# Nanobody swaps against an actinomycete 2Fe-2S protein

The target is a 2Fe-2S iron-sulfur cluster-binding protein from Actinomycetes.

Target sequence: MTSGAGSPGRSPRPDGPAPHQPAGPPGSGPEVSFARSGLTVPWNDAQESLLELAEACDVPVKWSCRTGVCHTCELALMSGTVNYSPDPVEPPAEGNILICCSKPAGGIVLDL

Starting nanobody, numbered sequentially: EVQLVESGGGLVQAGGSLRLSCVASGIILEDELIAWYRQPPGNERDWVATIYLEKTLYADSVKGRFTVSRDNAKNTLYLQMNSLEPEDTATYYCWDLWNRIWGQGTLVTVSS

Co-folded model of the target and the binder:
Amino acid sequence: MTSGAGSPGRSPRPDGPAPHQPAGPPGSGPEVSFARSGLTVPWNDAQESLLELAEACDVPVKWSCRTGVCHTCELALMSGTVNYSPDPVEPPAEGNILICCSKPAGGIVLDL
Amino acid sequence: EVQLVESGGGLVQAGGSLRLSCVASGIILEDELIAWYRQPPGNERDWVATIYLEKTLYADSVKGRFTVSRDNAKNTLYLQMNSLEPEDTATYYCWDLWNRIWGQGTLVTVSS
Repeated sequence: MTSGAGSPGRSPRPDGPAPHQPAGPPGSGPEVSFARSGLTVPWNDAQESLLELAEACDVPVKWSCRTGVCHTCELALMSGTVNYSPDPVEPPAEGNILICCSKPAGGIVLDL
Repeated sequence: EVQLVESGGGLVQAGGSLRLSCVASGIILEDELIAWYRQPPGNERDWVATIYLEKTLYADSVKGRFTVSRDNAKNTLYLQMNSLEPEDTATYYCWDLWNRIWGQGTLVTVSS
């Protein structure tokens, strides 16, 4: 039995699971939309970063350092704003964010 | 009632072109995150392209060959498909992320 109406398509990674809502109760925070994966997920304050949320949803991500130093987790923020903890050593390119050290400040749409 | 209705599918020879349409009612497409997906025969749905505001995203397999666009006056989304290959044979669907609504699909068959 499928939970929820209208599942998105298969994950961009052919061998990985399809993107899905995270396990457990939904969060009460702002909506995070993944534009490539076709998901909208309420932010859960238990997550330490947008990278962790994406991983919990099996949304394909790239990362290396997880600390905001190497910018491997840099991607386009299509709308909305984020807060950093910690602030990046160098800011990302205009229009981009580092998901490994950021949380949504309100509703956001990510190029994921 | 929100509805998405795809059209424009058909039989085309490899190397040819088709333009698909997705007409929406009950929503204003300009404000939505809308994607094209496709389901090849006997396979799962695969993400093809997304449009949100003025930003467009494409799967690697179609980048450079397919173009998504929106006519806000007609509340219609288009998928222009050029340089079609037999591997593009699929039923093509629109997906509205926030309303979680699929269209009924339109079949594209690319013959060699």

All structures and effects described here are computed predictions, plausible but never measured.

## CDR2 and CDR3

Round 1. The binder's Leu57, in CDR2, rests against target loop residues Arg36, Met78 and Asp111. True or false: compared with the starting design, p.Leu57Tyr changes binding very little.

Prediction: False; modelled binding deteriorates sharply. No reliable pose emerges, perhaps because the rigid ring is too bulky here.

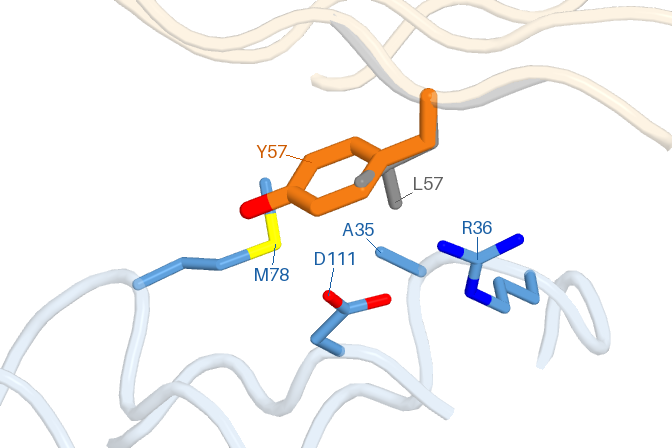
The p.Leu57Tyr variant on the earlier pose near target Ala35, Arg36, Met78 and Asp111, with the old side chain gray, the new orange and the target blue. Dashes in these pictures mark polar contacts in a single prediction; some don't hold up in repeat predictions, and the text doesn't count them.

Round 2. How does p.Leu57Asn, at the same contact, alter recognition of the target?

Prediction: Recognition worsens greatly, with no dependable pose. Asparagine is about leucine's size but polar, so greasy character probably matters too.

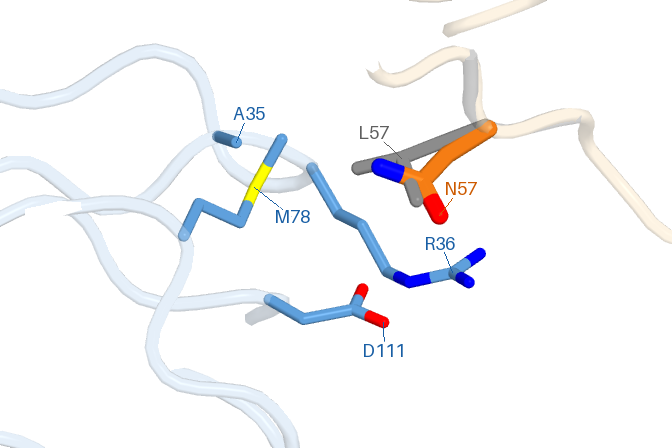
The p.Leu57Asn variant on the earlier pose, beside target Arg36, Met78 and Asp111.

Round 3. In CDR3, Leu97 touches target strand residues Gly38 and Leu39, Arg100 grazes target Ala5 and Thr40, and Asn99 has no lasting contact. Should I prioritize p.Leu97Ile + p.Asn99Arg + p.Arg100Gln?

Prediction: Yes; expected binding rises, and this becomes the incumbent, the best design so far. Ile97 adds packing on target Ala35 and a backbone hydrogen bond to Thr40. Arg99 stays free, and Gln100 skims target Gln21 and Thr40. Binder Tyr37 gains hydrogen bonds to the target backbone, while Tyr52 loses its Met78 packing and Ser79 hydrogen bond. Isoleucine favors an extended backbone and may suit the neighboring strand, but no swap can be credited alone.

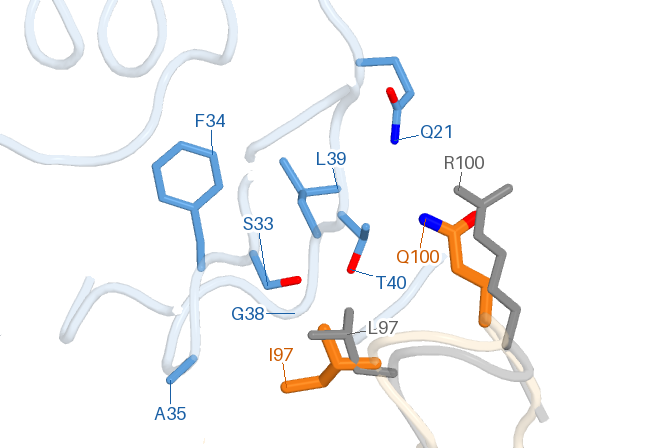
The p.Leu97Ile and p.Arg100Gln swaps near target Gln21, Ala35, Gly38, Leu39 and Thr40.

Round 4. Leu53, in CDR2, makes no steady contact. Would p.Leu53Lys bind better or worse than the incumbent?

Prediction: Neither; about the same. Lysine also finds no partner, which likely explains why its charge is tolerated. Leu53 stays.

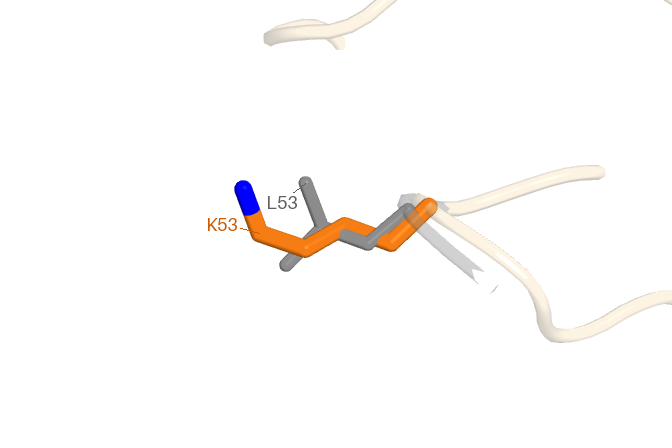
The p.Leu53Lys swap, with no target residue close enough to draw.

Round 5. Binder Tyr52 leans on target Ser79, Ile97 holds Ala35 and Gly38 to Thr40, and Gln100 brushes Gln21 and Thr40. True or false: p.Tyr52Gln + p.Ile97Val + p.Gln100Tyr changes binding very little.

Prediction: False; computed binding deteriorates steeply, and no trustworthy pose is found. Losing a ring, trimming position 97 or enlarging position 100 could each contribute.

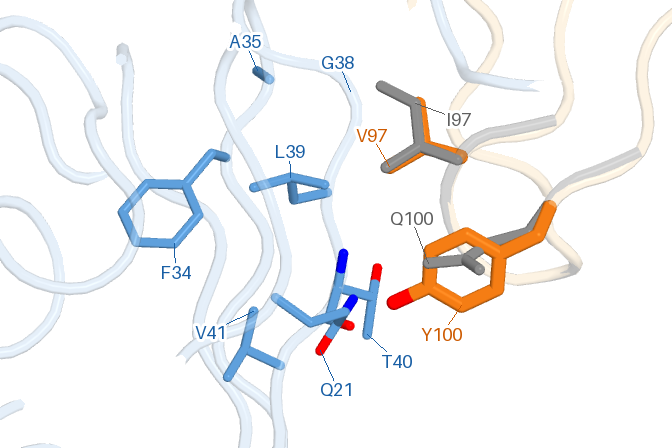
The p.Ile97Val and p.Gln100Tyr swaps on the earlier pose, near target Gln21, Ala35, Leu39 and Thr40.

Round 6. The incumbent's Leu57 contacts target Met78 and Asp111. How does p.Leu57Phe alter recognition?

Prediction: Recognition becomes far worse, again without a reliable pose. Phenylalanine lacks tyrosine's hydroxyl, so the ring itself seems to fit poorly.

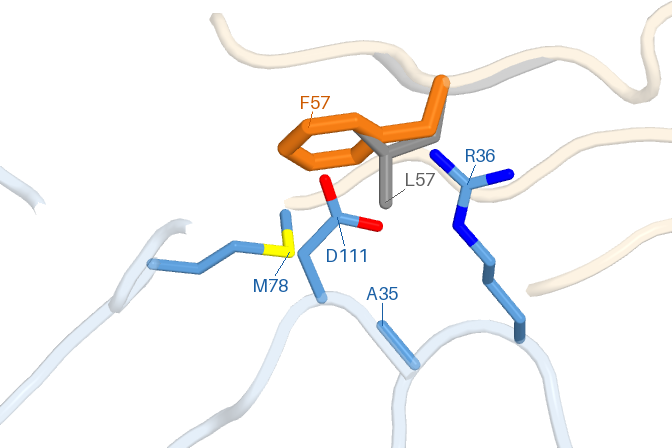
The p.Leu57Phe variant on the earlier pose, beside target Arg36, Met78 and Asp111.

Round 7. Thr50, in CDR2, nestles against target Ala35 and hydrogen-bonds to its backbone. Should I prioritize p.Thr50Gln?

Prediction: No; expected binding falls heavily, and the model cannot place the binder with confidence. Glutamine can hydrogen-bond too, but is probably too long for such close quarters.

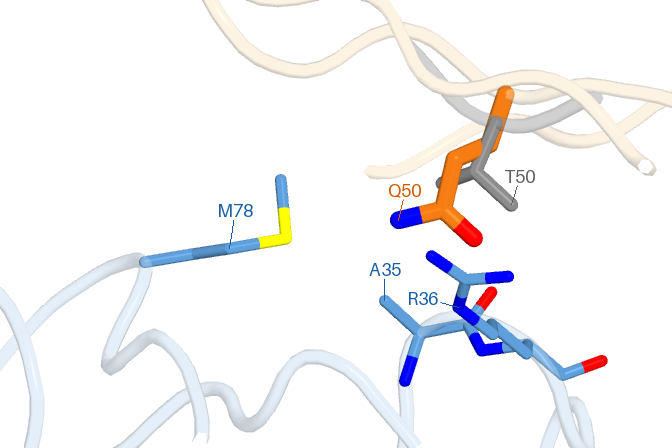
The p.Thr50Gln variant on the earlier pose, near target Ala35, Arg36 and Met78.

## CDR1 and the neighboring loops

Round 8. Glu32, in CDR1, has no steady partner on the target. Would p.Glu32Asn bind better or worse than the incumbent?

Prediction: Better, making it the new incumbent. Asn32 has no partner either. Elsewhere, binder Tyr52 regains its Met78 packing and Ser79 hydrogen bond, Trp47 meets target Pro12, and Tyr37 loses its bond to target Arg36. Removing the negative charge may help indirectly.

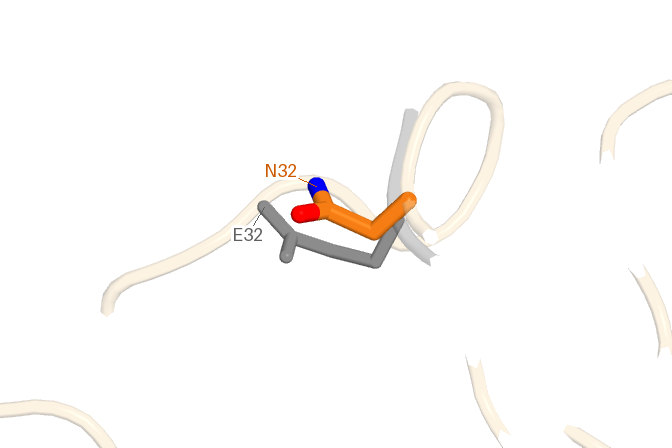
The p.Glu32Asn swap, with no target residue within drawing range.

Round 9. Binder Tyr52 now lies against target Met78, Ser79 and Val109, hydrogen-bonding to Ser79. True or false: p.Tyr52Trp changes binding very little.

Prediction: False; modelled binding deteriorates drastically. No convincing pose forms, suggesting that a double ring is too large here.

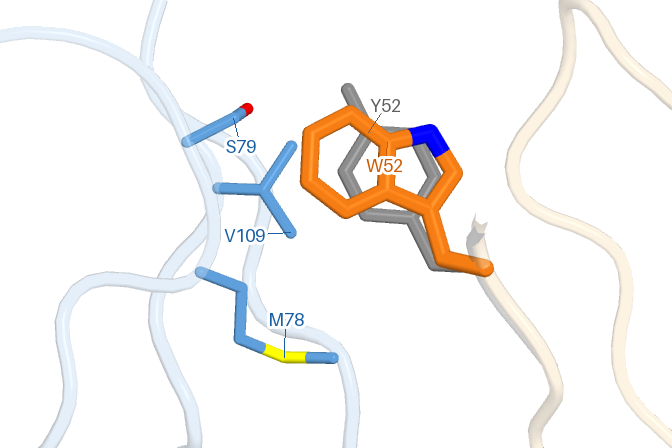
The p.Tyr52Trp variant on the earlier pose, beside target Met78, Ser79 and Val109.

Round 10. Binder Leu57 spans target Arg36, Met78 and Asp111. How does p.Leu57Ala alter recognition?

Prediction: Recognition worsens, though less severely than with the earlier swaps here. Ala57 reaches only Arg36. Binder Tyr58 gains a backbone hydrogen bond to that arginine, while Tyr52 loses its bond to Ser79. Alanine probably fits but underfills the space.

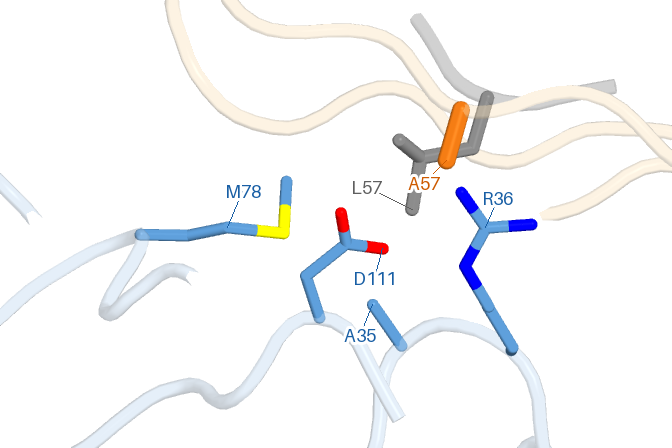
The p.Leu57Ala swap among target Ala35, Arg36, Met78 and Asp111.

Round 11. Lys55, in CDR2, touches target Met78 and hydrogen-bonds to its backbone, while Ile97 contacts Ala35 and Gly38 to Thr40. Should I prioritize p.Lys55Arg + p.Ile97Leu?

Prediction: No; expected binding falls a long way. Arg55 adds a hydrogen bond to the target's Leu77 backbone, but Leu97 lets go of Leu39. Binder Tyr37, Trp47 and Tyr52 lose contacts with target Gly9, Arg10 and Met78, respectively. These scattered losses may outweigh the new bond, though neither swap can be singled out.

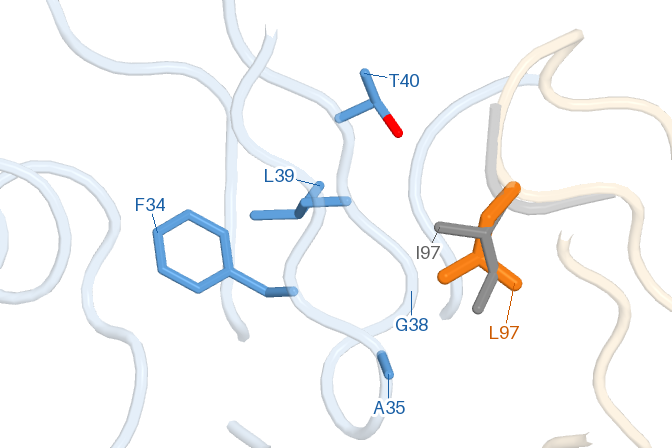
The p.Ile97Leu swap near target Ala35, Gly38, Leu39 and Thr40.

Round 12. Leu33, in CDR1, touches target Val109, Leu57 spans Arg36, Met78 and Asp111, and Ile101, in CDR3, has no regular contact. Would p.Leu33Ser + p.Leu57Val + p.Ile101Leu bind better or worse than the incumbent?

Prediction: Much worse, with no credible pose. Shrinking two contacting leucines plausibly removes hydrophobic packing, but the effects cannot be separated.

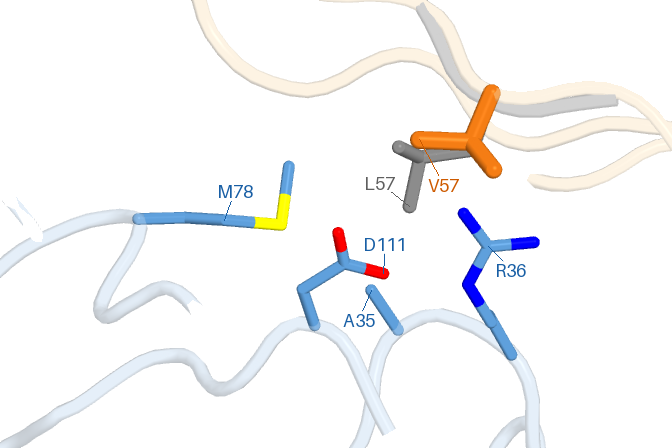
The p.Leu57Val swap on the earlier pose, near target Arg36, Met78 and Asp111.

## The target's strands and the Met78 loop

Round 13. Trp98, in CDR3, hydrogen-bonds to target Ser33, while Ile34, in CDR1, makes no steady contact. True or false: p.Ile34Met + p.Trp98Phe changes binding very little.

Prediction: False; computed binding improves, and this variant becomes the incumbent. Phe98 trades the hydrogen bond for packing on target strand residues Ser33 and Val109, and binder Gln100 settles against Leu39. The smaller ring may sit more snugly, although Met34, still out of contact, could help from within the binder.

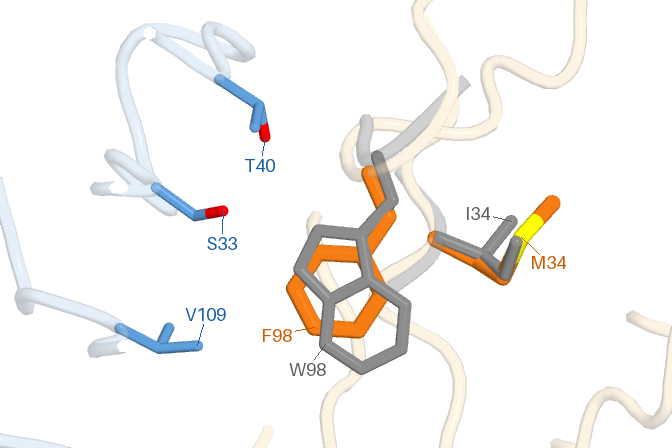
The p.Trp98Phe and p.Ile34Met swaps, with target Ser33, Thr40 and Val109.

Round 14. Binder Leu57 now touches target Ala35 as well as Arg36, Met78 and Asp111. How does p.Leu57Thr alter recognition?

Prediction: Recognition worsens greatly. Thr57 exchanges that packing for a hydrogen bond to Arg36. Binder Leu33 and Tyr37 pick up contacts, but Glu44 loses its salt bridge to target Arg10 and Tyr52 its bond to Ser79. A short polar group seems a poor substitute for leucine's nonpolar reach.

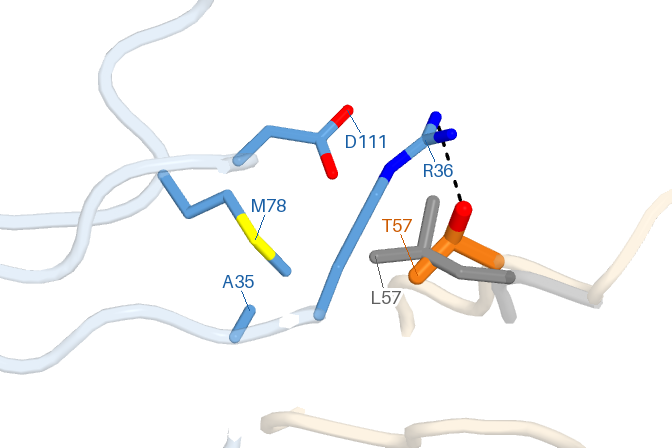
The p.Leu57Thr swap among target Ala35, Arg36, Met78 and Asp111.

Round 15. Binder Tyr52 still covers target Met78, Ser79 and Val109, with a hydrogen bond to Ser79. Should I prioritize p.Tyr52His?

Prediction: No particular reason; expected binding is about unchanged, so Tyr52 stays. His52 keeps the hydrogen bond and the packing on Met78 and Val109, although binder Glu44 loses its salt bridge. A single polar ring apparently suffices.

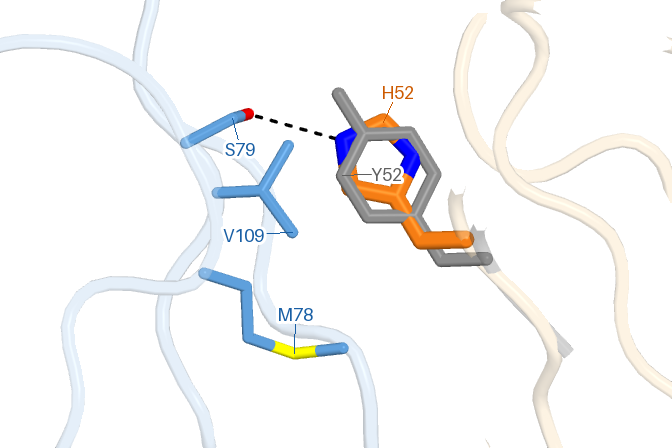
The p.Tyr52His swap beside target Met78, Ser79 and Val109.

Round 16. Binder Leu33 meets target Val109, Tyr52 covers Met78, Ser79 and Val109, and Leu57 spans Ala35, Arg36, Met78 and Asp111. Would p.Leu33Arg + p.Tyr52Phe + p.Leu57Trp bind better or worse than the incumbent?

Prediction: Far worse, and in a different pose. Arg33 hydrogen-bonds to the target backbone at Pro19 and Ser37, Phe52 only grazes Gly38, and Trp57 lies on Ala35 and Gly38. All three abandon Met78 and Val109. Bulk at 57 is a plausible cause, though it is not isolated.

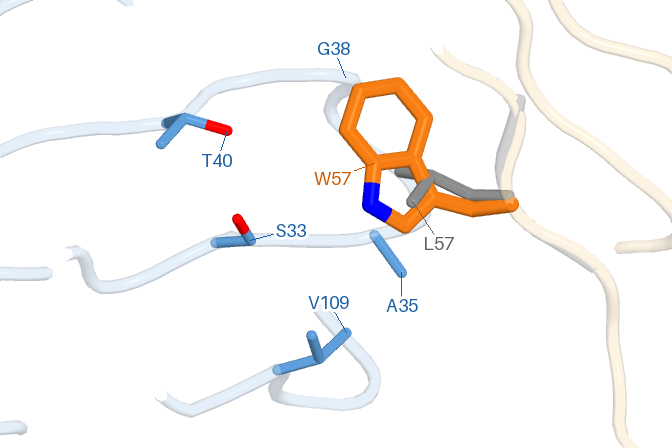
The p.Leu57Trp swap near target Ala35 and Gly38, with the old binder laid onto the new pose.

## The whole interface

The best design comes from round 13 and is predicted to bind far better than the start. It carries p.Glu32Asn + p.Ile34Met + p.Leu97Ile + p.Trp98Phe + p.Asn99Arg + p.Arg100Gln.

Final sequence: EVQLVESGGGLVQAGGSLRLSCVASGIILEDNLMAWYRQPPGNERDWVATIYLEKTLYADSVKGRFTVSRDNAKNTLYLQMNSLEPEDTATYYCWDIFRQIWGQGTLVTVSS

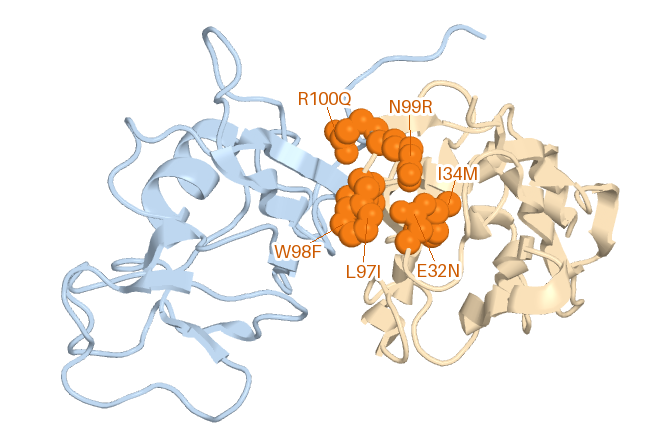
The final complex, with the target pale blue, the binder pale orange and the changed side chains as orange spheres.

In CDR2, the predictions favor leucine at 57, between target Arg36, Met78 and Asp111, and a short hydrogen-bonding threonine at 50 against Ala35. Position 52 suits tyrosine or histidine, single rings able to bond with target Ser79.

Against the target's strands, they favor Ile97, Phe98 and Gln100, each introduced alongside other swaps, with Leu33 retained beside target Val109. Away from the contacts, asparagine is preferred to glutamate at 32, and position 53 tolerates lysine.

The binder's framework also contributes in the model, though no swap tests it: Glu44 and Asp46 form salt bridges with target Arg10, and Tyr37, Trp47 and Trp102 pack along the target's N-terminal stretch.

The predictions argue against aromatic, polar or smaller side chains at 57, glutamine at 50, tryptophan at 52, and giving up established packing for one new hydrogen bond.